# Side-chain chemistry at a nanobody interface with a DUF1801 protein

The site on this DUF1801 domain-containing protein, from the Terrabacteria group, posed a mixed chemical problem. Aromatic and methionine side chains on its strands lay beside basic residues and a loop rich in glycine and alanine. A binder had to cover nonpolar surface while compensating for the water it displaced from polar groups nearby.

Target sequence: MTDQTGKQAVDAYIAAAPKEAQPLLRQLRKTIKAAAPEAEERMSYGMPHYAYKGRLVYFAVFKNHIGFYPAGYANKYPEVRRYLAGAGTLRFPLGEPLPVALIEKLVKTRVGENEAKAGSKDRSVRRSSIGRSGL

Starting nanobody (VHH) sequence: DVQLVESGGGLVQAGGSLRLSCAASGFTDDEYIDYWGRQAPGKGREWVSGILGETGMKYYADSVKGRFTISRDNAKNTLYLQMNNLKPEDTALYYCARLDLLRNMPMYWGQGTQVTVSS

Here is the predicted structure of the unmutated complex.
């Protein structure tokens, strides 16, 4: 149900992107959805984003690259370092293929982290005062 | 250190126009999304429009499409919202915000500028 509304918004985002970027954006979208089939696809803050037991990933198109958020796996996956910009961004250049296998690893790592945090967060919320909010 | 300051609000007749400005200072990161949001009296905040930093890709809420235009002057580090054909339902506190894509996505907010549209 919610995927259809978010699907239309992400469809529109990709269609509005530079034509040169559209194939890479479609490939990135396909890769994320395959790696996280239970994630809800949304548009948030003007970016495609995916939620599964919390925030998974966001992406945005720039003039010469696609930004992918969040980063922070350089210690686990050294090949991430090739794409790092600043402390928290991966940049995938528009002039070269996406690292599909790496992106799959990153998304699956986020899925696992969110599942672990959701278990811990649920116990924490039950023992602490109110302040919990859904998405 | 970092600061967003809105200006240009005021009282305007229905059908009229206003241009809002948001001056950004103290920011050093070059990947961000700038936004205009608004909050009508007694209502929750809603996003109105966004612009991807220096590349200029733009987004609008359906309620303002065709009437409002977001833009940026990169040399002045200033965000604008041109509001045309204003309606009484556009009455709200308008605020700008910046999402820093390089620092684990913190959101920075301005104080807001009041827009009041009379019939």
């Amino acid at each position: 149900m919610t995927d259809q509304t978010g699907k239309q918004a992400v469809d529109a985002y990709i269609a509005a992107a530079p034509k040169e970027a559209q194939p890479l954006l479609r490939q990135l979208r396909k890769t994320i959805k395959a790696a996280a089939p239970e994630a809800e696809e949304r548009m948030s803050y003007g970016m495609p984003h995916y939620a599964y037991k919390g925030r998974l990933v966001y992406f945005a198109v720039f003039k010469n690259h696609i930004g992918f958020y969040p980063a922070g796996y350089a210690n686990k996956y050294p090949e991430v370092r090739r794409y790092l910009a600043g402390a928290g961004t991966l940049r995938f250049p528009l002039g070269e293929p996406l690292p599909v296998a790496l992106i799959e690893k990153l998304v699956k790592t986020r899925v696992g982290e969110n599942e672990a945090k959701a278990g811990s967060k649920d116990r924490s919320v039950r023992r602490s005062s109110i302040g919990r909010s859904g998405l | 250190d970092v600061q967003l300051v809105e200006s240009g609000g005021g009282l305007v007749q229905a059908g009229g126009s206003l241009r809002l400005s948001c001056a950004a200072s103290g920011f050093t990161d070059d990947e961000y999304i700038d936004y205009w949001g608004r909050q009508a009296p007694g209502k929750g905040r809603e996003w109105v429009s966004g612009i991807l930093g220096e590349t200029g890709m733009k987004y609008y809420a359906d309620s303002v499409k065709g009437r409002f235009t977001i833009s940026r002057d990169n040399a002045k580090n200033t965000l604008y919202l041109q509001m045309n054909n204003l309606k009484p339902e556009d009455t709200a506190l308008y605020y700008c915000a910046r999402l820093d894509l390089l620092r684990n996505m913190p959101m920075y907010w301005g104080q807001g500028t009041q827009v009041t549209v009379s019939s």

All structures were computed, and every binding outcome was a prediction from the modelled interface rather than a measurement. Residues were numbered sequentially along each chain, without an antibody numbering scheme. All substitutions were in the nanobody, and each mutant was compared with the current lead, initially the starting design.

## The aromatic face and neighbouring helix

The L52Y and L101V mutant was predicted to be a far looser binder than the current lead. Binder Leu52 in CDR2 had rested against target Phe62. Binder Leu101 in CDR3 had contacted target Met47, Phe62 and Tyr69, with a hydrogen bond from its backbone to Thr89. The mutant could not be placed reliably. A shorter valine may have left a gap, or the tyrosine may have crowded the interface.

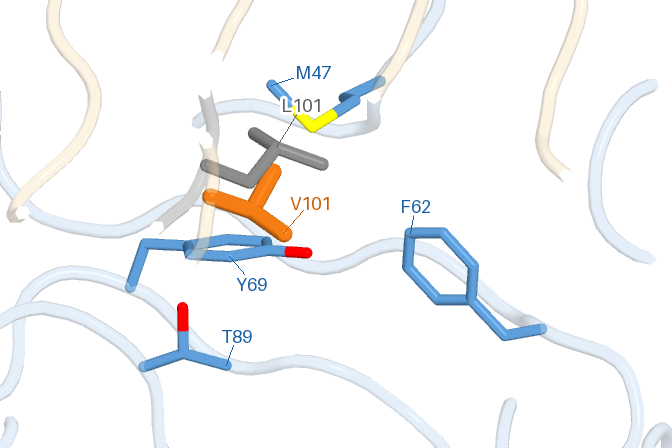
L101V is shown near target Met47, Phe62, Tyr69 and Thr89, with the old side chain gray, the new one orange and target residues blue. The close-ups each come from a single predicted structure, whose polar contacts are dashed; the text follows the consensus of the predictions, so the two can differ.

Given Y35Q and M107I, binding was expected to diminish. Binder Tyr35 and Met107 had both lain against target Tyr45, and Tyr35 had also hydrogen-bonded to its backbone. No dependable complex emerged, so poorer coverage of that ring by glutamine and isoleucine remained an inference.

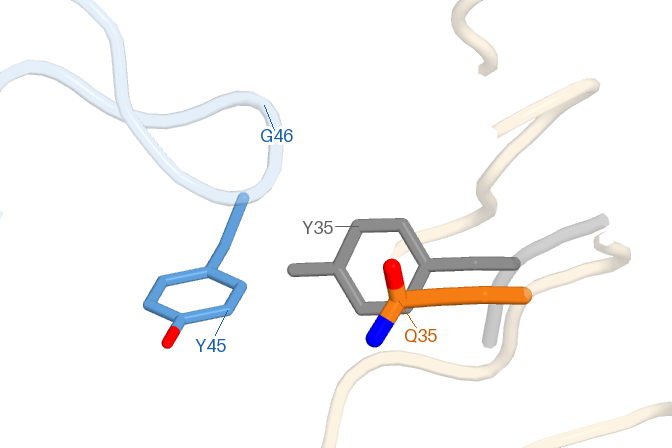
Y35Q is shown beside target Tyr45 and Gly46.

In predicted binding, the M57R and K58G mutant was impaired. Binder Met57 had covered a nonpolar patch of target Tyr13, Ala16, Ala17 and Val61, whereas binder Lys58 had made no persistent contact. The mutant's placement was uncertain. Arginine would bring a charge to this patch, and glycine could loosen CDR2.

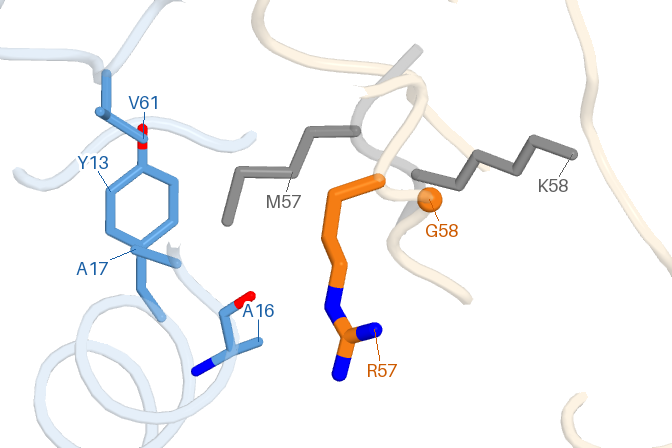
M57R and K58G are shown with target Tyr13, Ala16, Ala17 and Val61.

## The strands and flanking loops

When E31D and E54D were introduced, predicted binding improved, and this mutant became the current lead. Binder Asp31 kept the glutamate's contact with target Phe62, hydrogen bond to His65 and salt bridge to Arg91, but not its bond to Tyr69. Binder Asp54, unlike the glutamate before it, settled against target Phe62 and Lys63 and hydrogen-bonded to the Lys63 backbone. The shorter acids may have fitted this surface better, although peripheral contacts also shifted and neither substitution was tested alone.

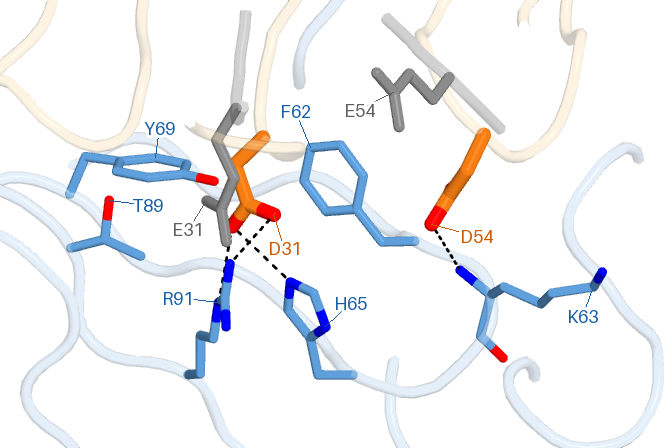
E31D and E54D are shown with target Phe62, Lys63, His65, Tyr69 and Arg91.

The Y35F and L102I mutant was predicted to bind about as tightly as the current lead and was not carried forward. Binder Phe35 still lay against target Tyr45 but lacked the hydroxyl that had bonded to its backbone. Binder Ile102 reproduced the leucine's contacts with target Ala85 and Thr89 and its backbone bonds with Ala87 and Gly88. Unless opposing effects cancelled, the hydroxyl contributed little.

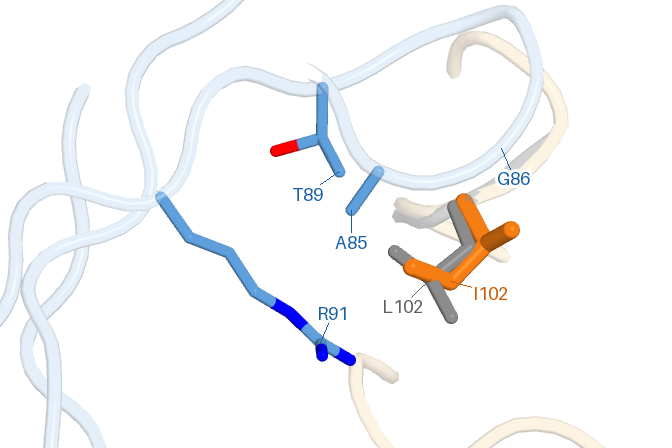
L102I is shown beside target Ala85, Gly86, Thr89 and Arg91.

With D54R and L101I, much weaker binding was expected. No reliable pose showed what became of the contacts of binder Asp54 with target Phe62 and Lys63, or of binder Leu101 with target Met47, Phe62 and Tyr69. Arginine may have been repelled by the target lysine, and β-branched isoleucine may have fitted poorly despite matching leucine in size.

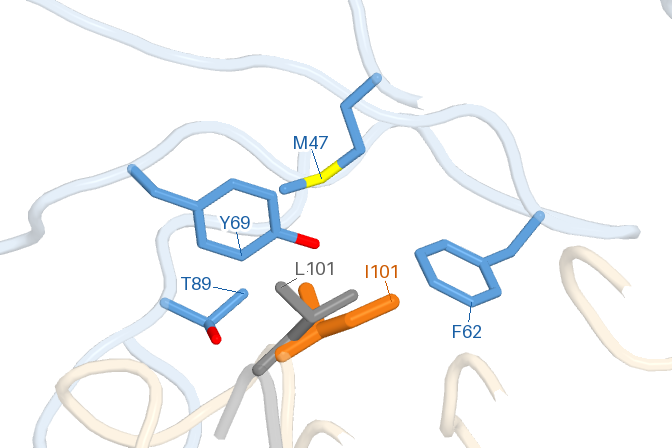
L101I is shown near target Met47, Phe62, Tyr69 and Thr89, with the mutant laid onto the earlier design's pose.

Modelled binding of the D30S and L101R mutant was severely impaired. Binder Asp30 had only grazed target Phe62 in the current lead, while binder Leu101 had sat among the target's methionine and aromatic side chains. Burying a long, charged arginine there was the likelier cause, but the paired substitutions and an uncertain pose left this unproven.

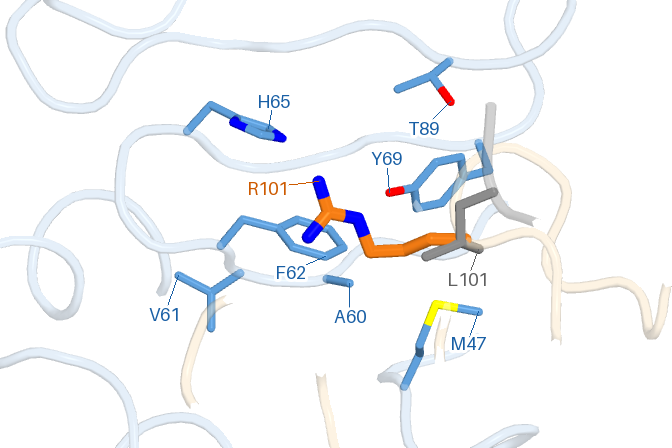
L101R is overlaid on the earlier design's pose, among target residues including Met47, Phe62, His65 and Tyr69.

## The Phe62 edge and the Ala85–Thr89 loop

On introduction of T55L and L102D, predicted binding improved, and both were carried forward. Binder Thr55 had touched only target Phe62, whereas Leu55 also reached Pro18 and Val61. Binder Asp102 exchanged the leucine's packing against target Ala85 and Thr89 for contact with Gly86 and a hydrogen bond to Thr89, keeping the backbone bond with Gly88 but not Ala87. Binder Asp31 also engaged target Tyr69. Wider nonpolar coverage and a polar partner for the loop could each have helped.

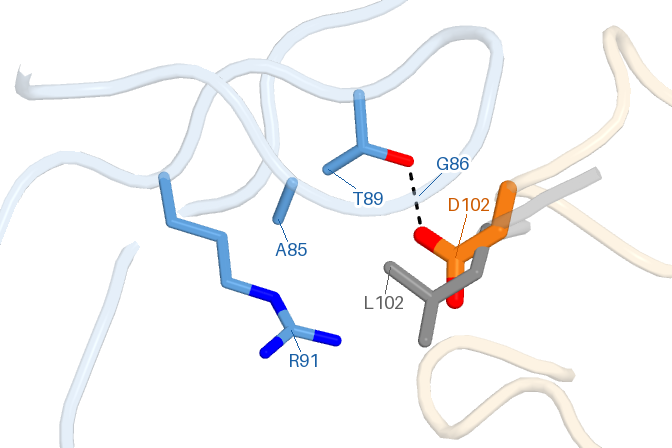
L102D is shown with target Ala85, Gly86, Thr89 and Arg91.

D31E with N104G gave a far looser predicted binder than the current lead. Binder Glu31 retained the hydrogen bonds to target His65 and Tyr69 and the salt bridge to Arg91. Binder Gly104, however, lost the asparagine's hydrogen bond to target Arg55, and binder Asp102 no longer rested on target Gly86. This suggested a disturbed CDR3, although a cost from the longer acid was not excluded.

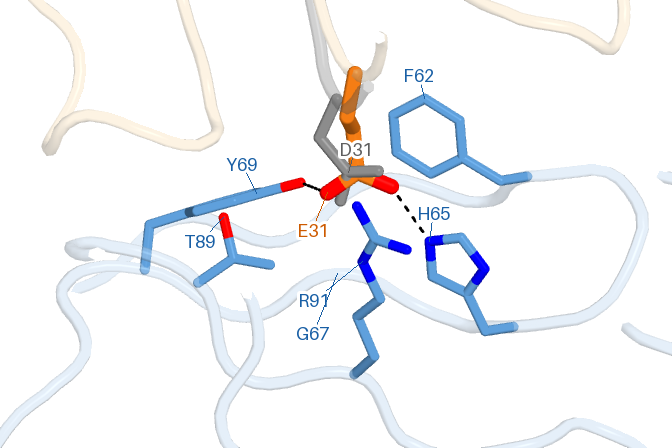
D31E is shown with target Phe62, His65, Tyr69 and Arg91.

Given D54G and D102L, diminished binding was expected. Binder Gly54 gave up the aspartate's hold on target Phe62 and Lys63. Binder Leu102 lay against target Ala85 and Gly86 without the hydrogen bond to Thr89, and binder Asp31 lost contact with target Phe62 and Tyr69. Small packing gains elsewhere apparently did not offset these losses.

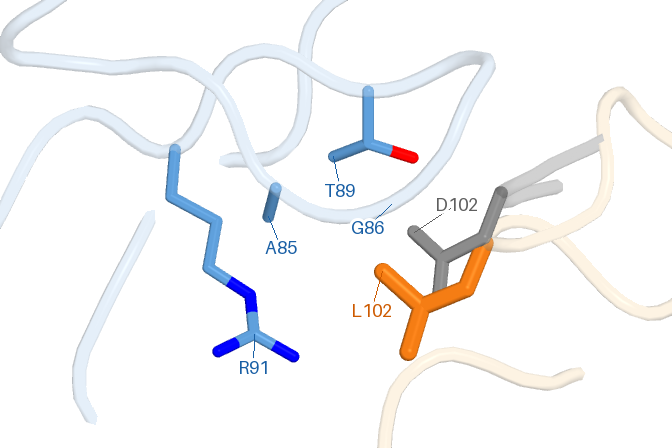
D102L is shown beside target Ala85, Gly86, Thr89 and Arg91.

In computed binding, the D54G and N104G mutant was greatly impaired. Binder Gly54 again left target Phe62 and Lys63, and binder Gly104 merely brushed target Gly88 instead of bonding to Arg55. Binder Asp31 and Asp102 also lost contact with target Tyr69 and Gly86, respectively. The decline exceeded that of the preceding D54G mutant, consistent with a substantial role for binder Asn104 or with excess flexibility in both loops.

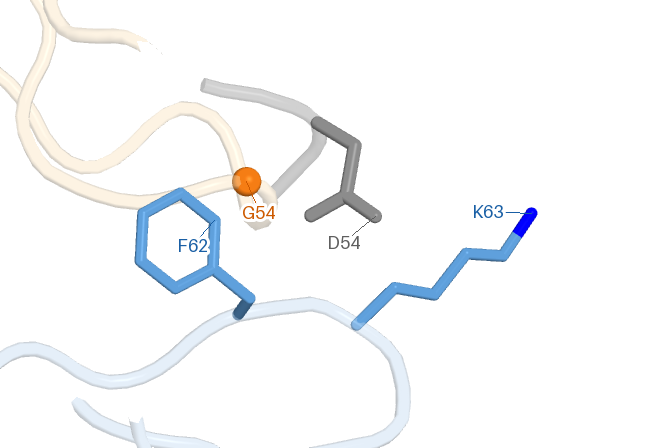
D54G is shown next to target Phe62 and Lys63.

## The Tyr45 and Pro18 flanks

When L99F and N104G were introduced, predicted binding declined sharply. Binder Phe99 kept the leucine's contact with target Tyr45 and added Met47, which binder Met105 ceased to touch, so the ring may simply have displaced a neighbour. The bond to target Arg55 was again absent. Every N104G mutant fared much worse, implicating that substitution without isolating it.

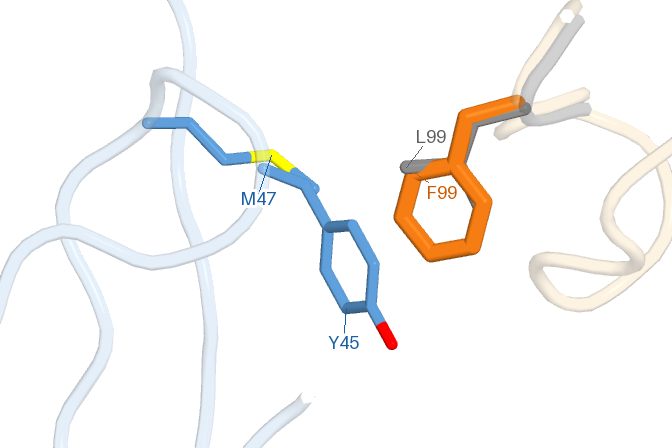
L99F is shown with target Tyr45 and Met47.

The Y59V and L99I mutant was predicted to bind far more loosely than the current lead. Binder Tyr59 had made only glancing contact with target Leu135 in that lead, and binder Leu99 had leaned on target Tyr45. These modest contacts did not explain so large a loss, and the mutant yielded no trustworthy pose.

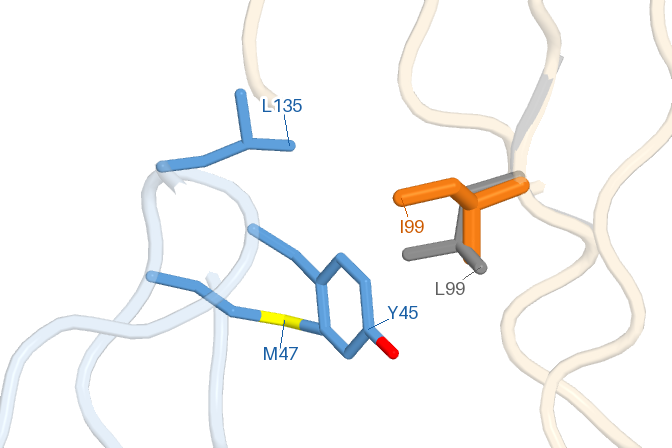
L99I is laid onto the earlier design's pose, with target Tyr45, Met47 and Leu135.

Given L55Y and P106Y, greatly improved binding was expected, and the mutant became the current lead. Binder Tyr55 preserved the leucine's contacts with target Pro18, Val61 and Phe62 and extended to Ala17 and Lys63, suggesting that a broad ring suited this surface. Binder Leu52 shifted from target Phe62 to Gly46, and binder Asp102 lost its backbone-to-backbone bond with target Gly88. Neither residue at binder position 106 made lasting target contact, but replacing proline could have reshaped CDR3, so the gain could not be assigned to Tyr55 alone.

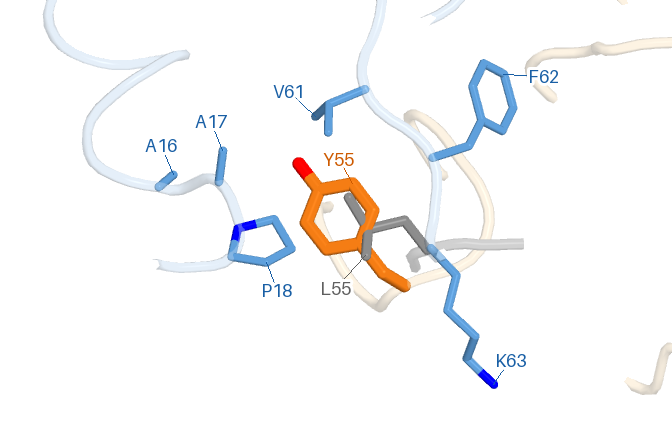
L55Y is shown with target Ala16, Ala17, Pro18, Val61, Phe62 and Lys63.

## The loop backbone and Arg91

Predicted binding of the D30Q and D102L mutant was strongly impaired. Binder residue 30 only skimmed target Arg91 before and after. Binder Asp102 had nestled against target Gly86, Ala87 and Gly88, hydrogen-bonding to the backbone of Ala87, Gly88 and Thr89 and to the Thr89 side chain. Leucine contacted target Ala85 and Thr89 and made a backbone bond with Ala87, but its side chain could not replace that network, the probable source of the loss. Binder Asp31 also disengaged from target Tyr69.

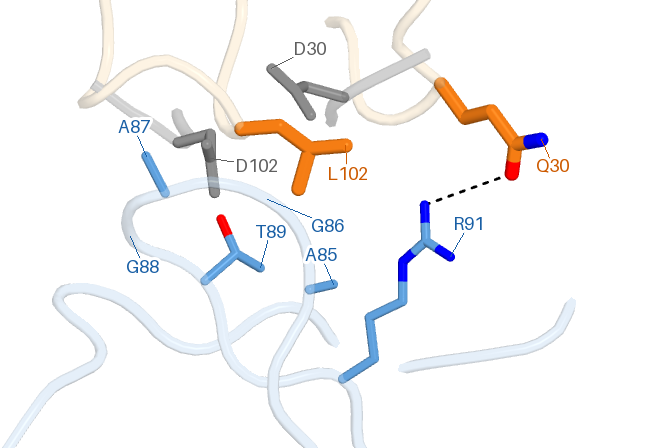
D102L and D30Q are shown with target Ala85 through Thr89 and Arg91.

When D102L and M105V were introduced, modelled binding fell steeply. Besides the hold of binder Asp102 on the target loop, the lead had binder Met105 spanning target Tyr45, Met47, Tyr58 and Tyr69. The mutant could not be positioned with confidence, but leucine lacked the carboxylate and valine was probably too short to bridge those side chains.

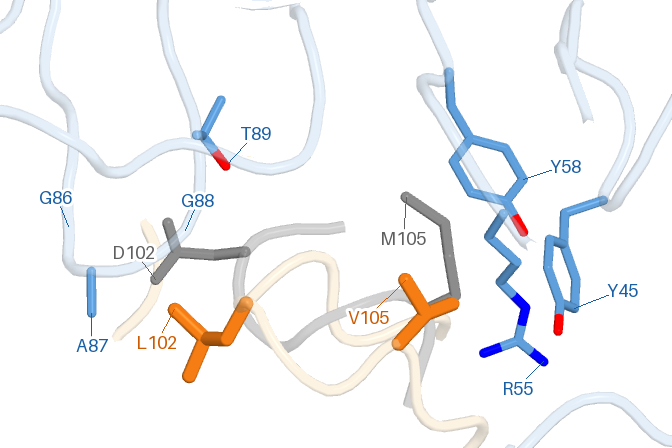
D102L and M105V are shown with target Tyr45, Arg55, Tyr58 and Gly86 through Thr89.

The D31G and D102G mutant was a far looser predicted binder than the current lead. Binder Gly31 lost the aspartate's bonds to target His65, Tyr69 and Arg91 and scarcely reached Phe62. Binder Gly102 made only a backbone bond with target Gly88, and binder Met105 lost contact with target Tyr45. Removing both carboxylates plausibly stripped away much of the polar anchoring.

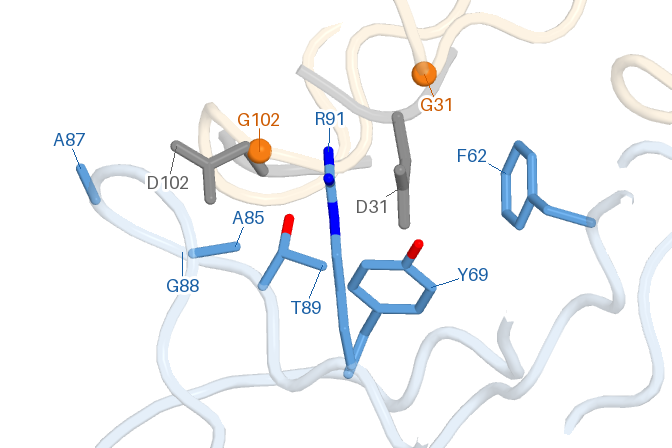
D102G and D31G are shown with target residues including Phe62, Tyr69, Gly88, Thr89 and Arg91.

## The interface as a whole

The best design overall was the lead obtained with L55Y and P106Y. It differed from the start by E31D, E54D, T55Y, L102D and P106Y, had a confidently modelled interface, and was predicted to bind far better.

Final sequence: DVQLVESGGGLVQAGGSLRLSCAASGFTDDDYIDYWGRQAPGKGREWVSGILGDYGMKYYADSVKGRFTISRDNAKNTLYLQMNNLKPEDTALYYCARLDLDRNMYMYWGQGTQVTVSS

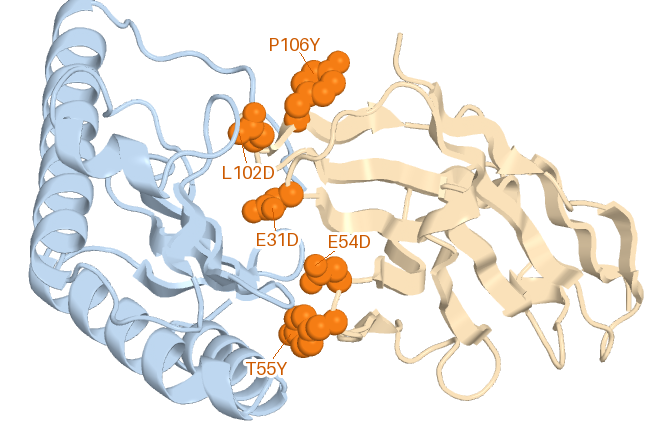
The final complex is shown with the target pale blue, the binder pale orange and side chains that differ from the start as orange spheres.

The predictions favored a nonpolar centre, with binder Leu101 and Met105 covering target Met47 and the surrounding aromatic rings, and binder Leu99, Met107 and a ring at position 35 meeting target Tyr45. Tyrosine and phenylalanine both appeared acceptable at 35. In CDR2, they favored a broad aromatic at 55, between target Pro18 and Phe62, and methionine at 57, against the target helix.

Around that centre they favored short acids: binder Asp31 facing target His65, Tyr69 and Arg91, binder Asp54 beside target Lys63, and binder Asp102 against the target's Gly86–Thr89 loop. Binder Asn104 and Tyr106 appeared worth keeping, possibly for CDR3 shape, although neither made steady contact in the final complex.

Because substitutions came in pairs, these preferences remained inferences. Within that limit, the predictions disfavored arginine at binder positions 54, 57 and 101, glycine at 31, 54, 102 and 104, a return to leucine at 102, and β-branched replacements for the leucines and methionines of the nonpolar centre.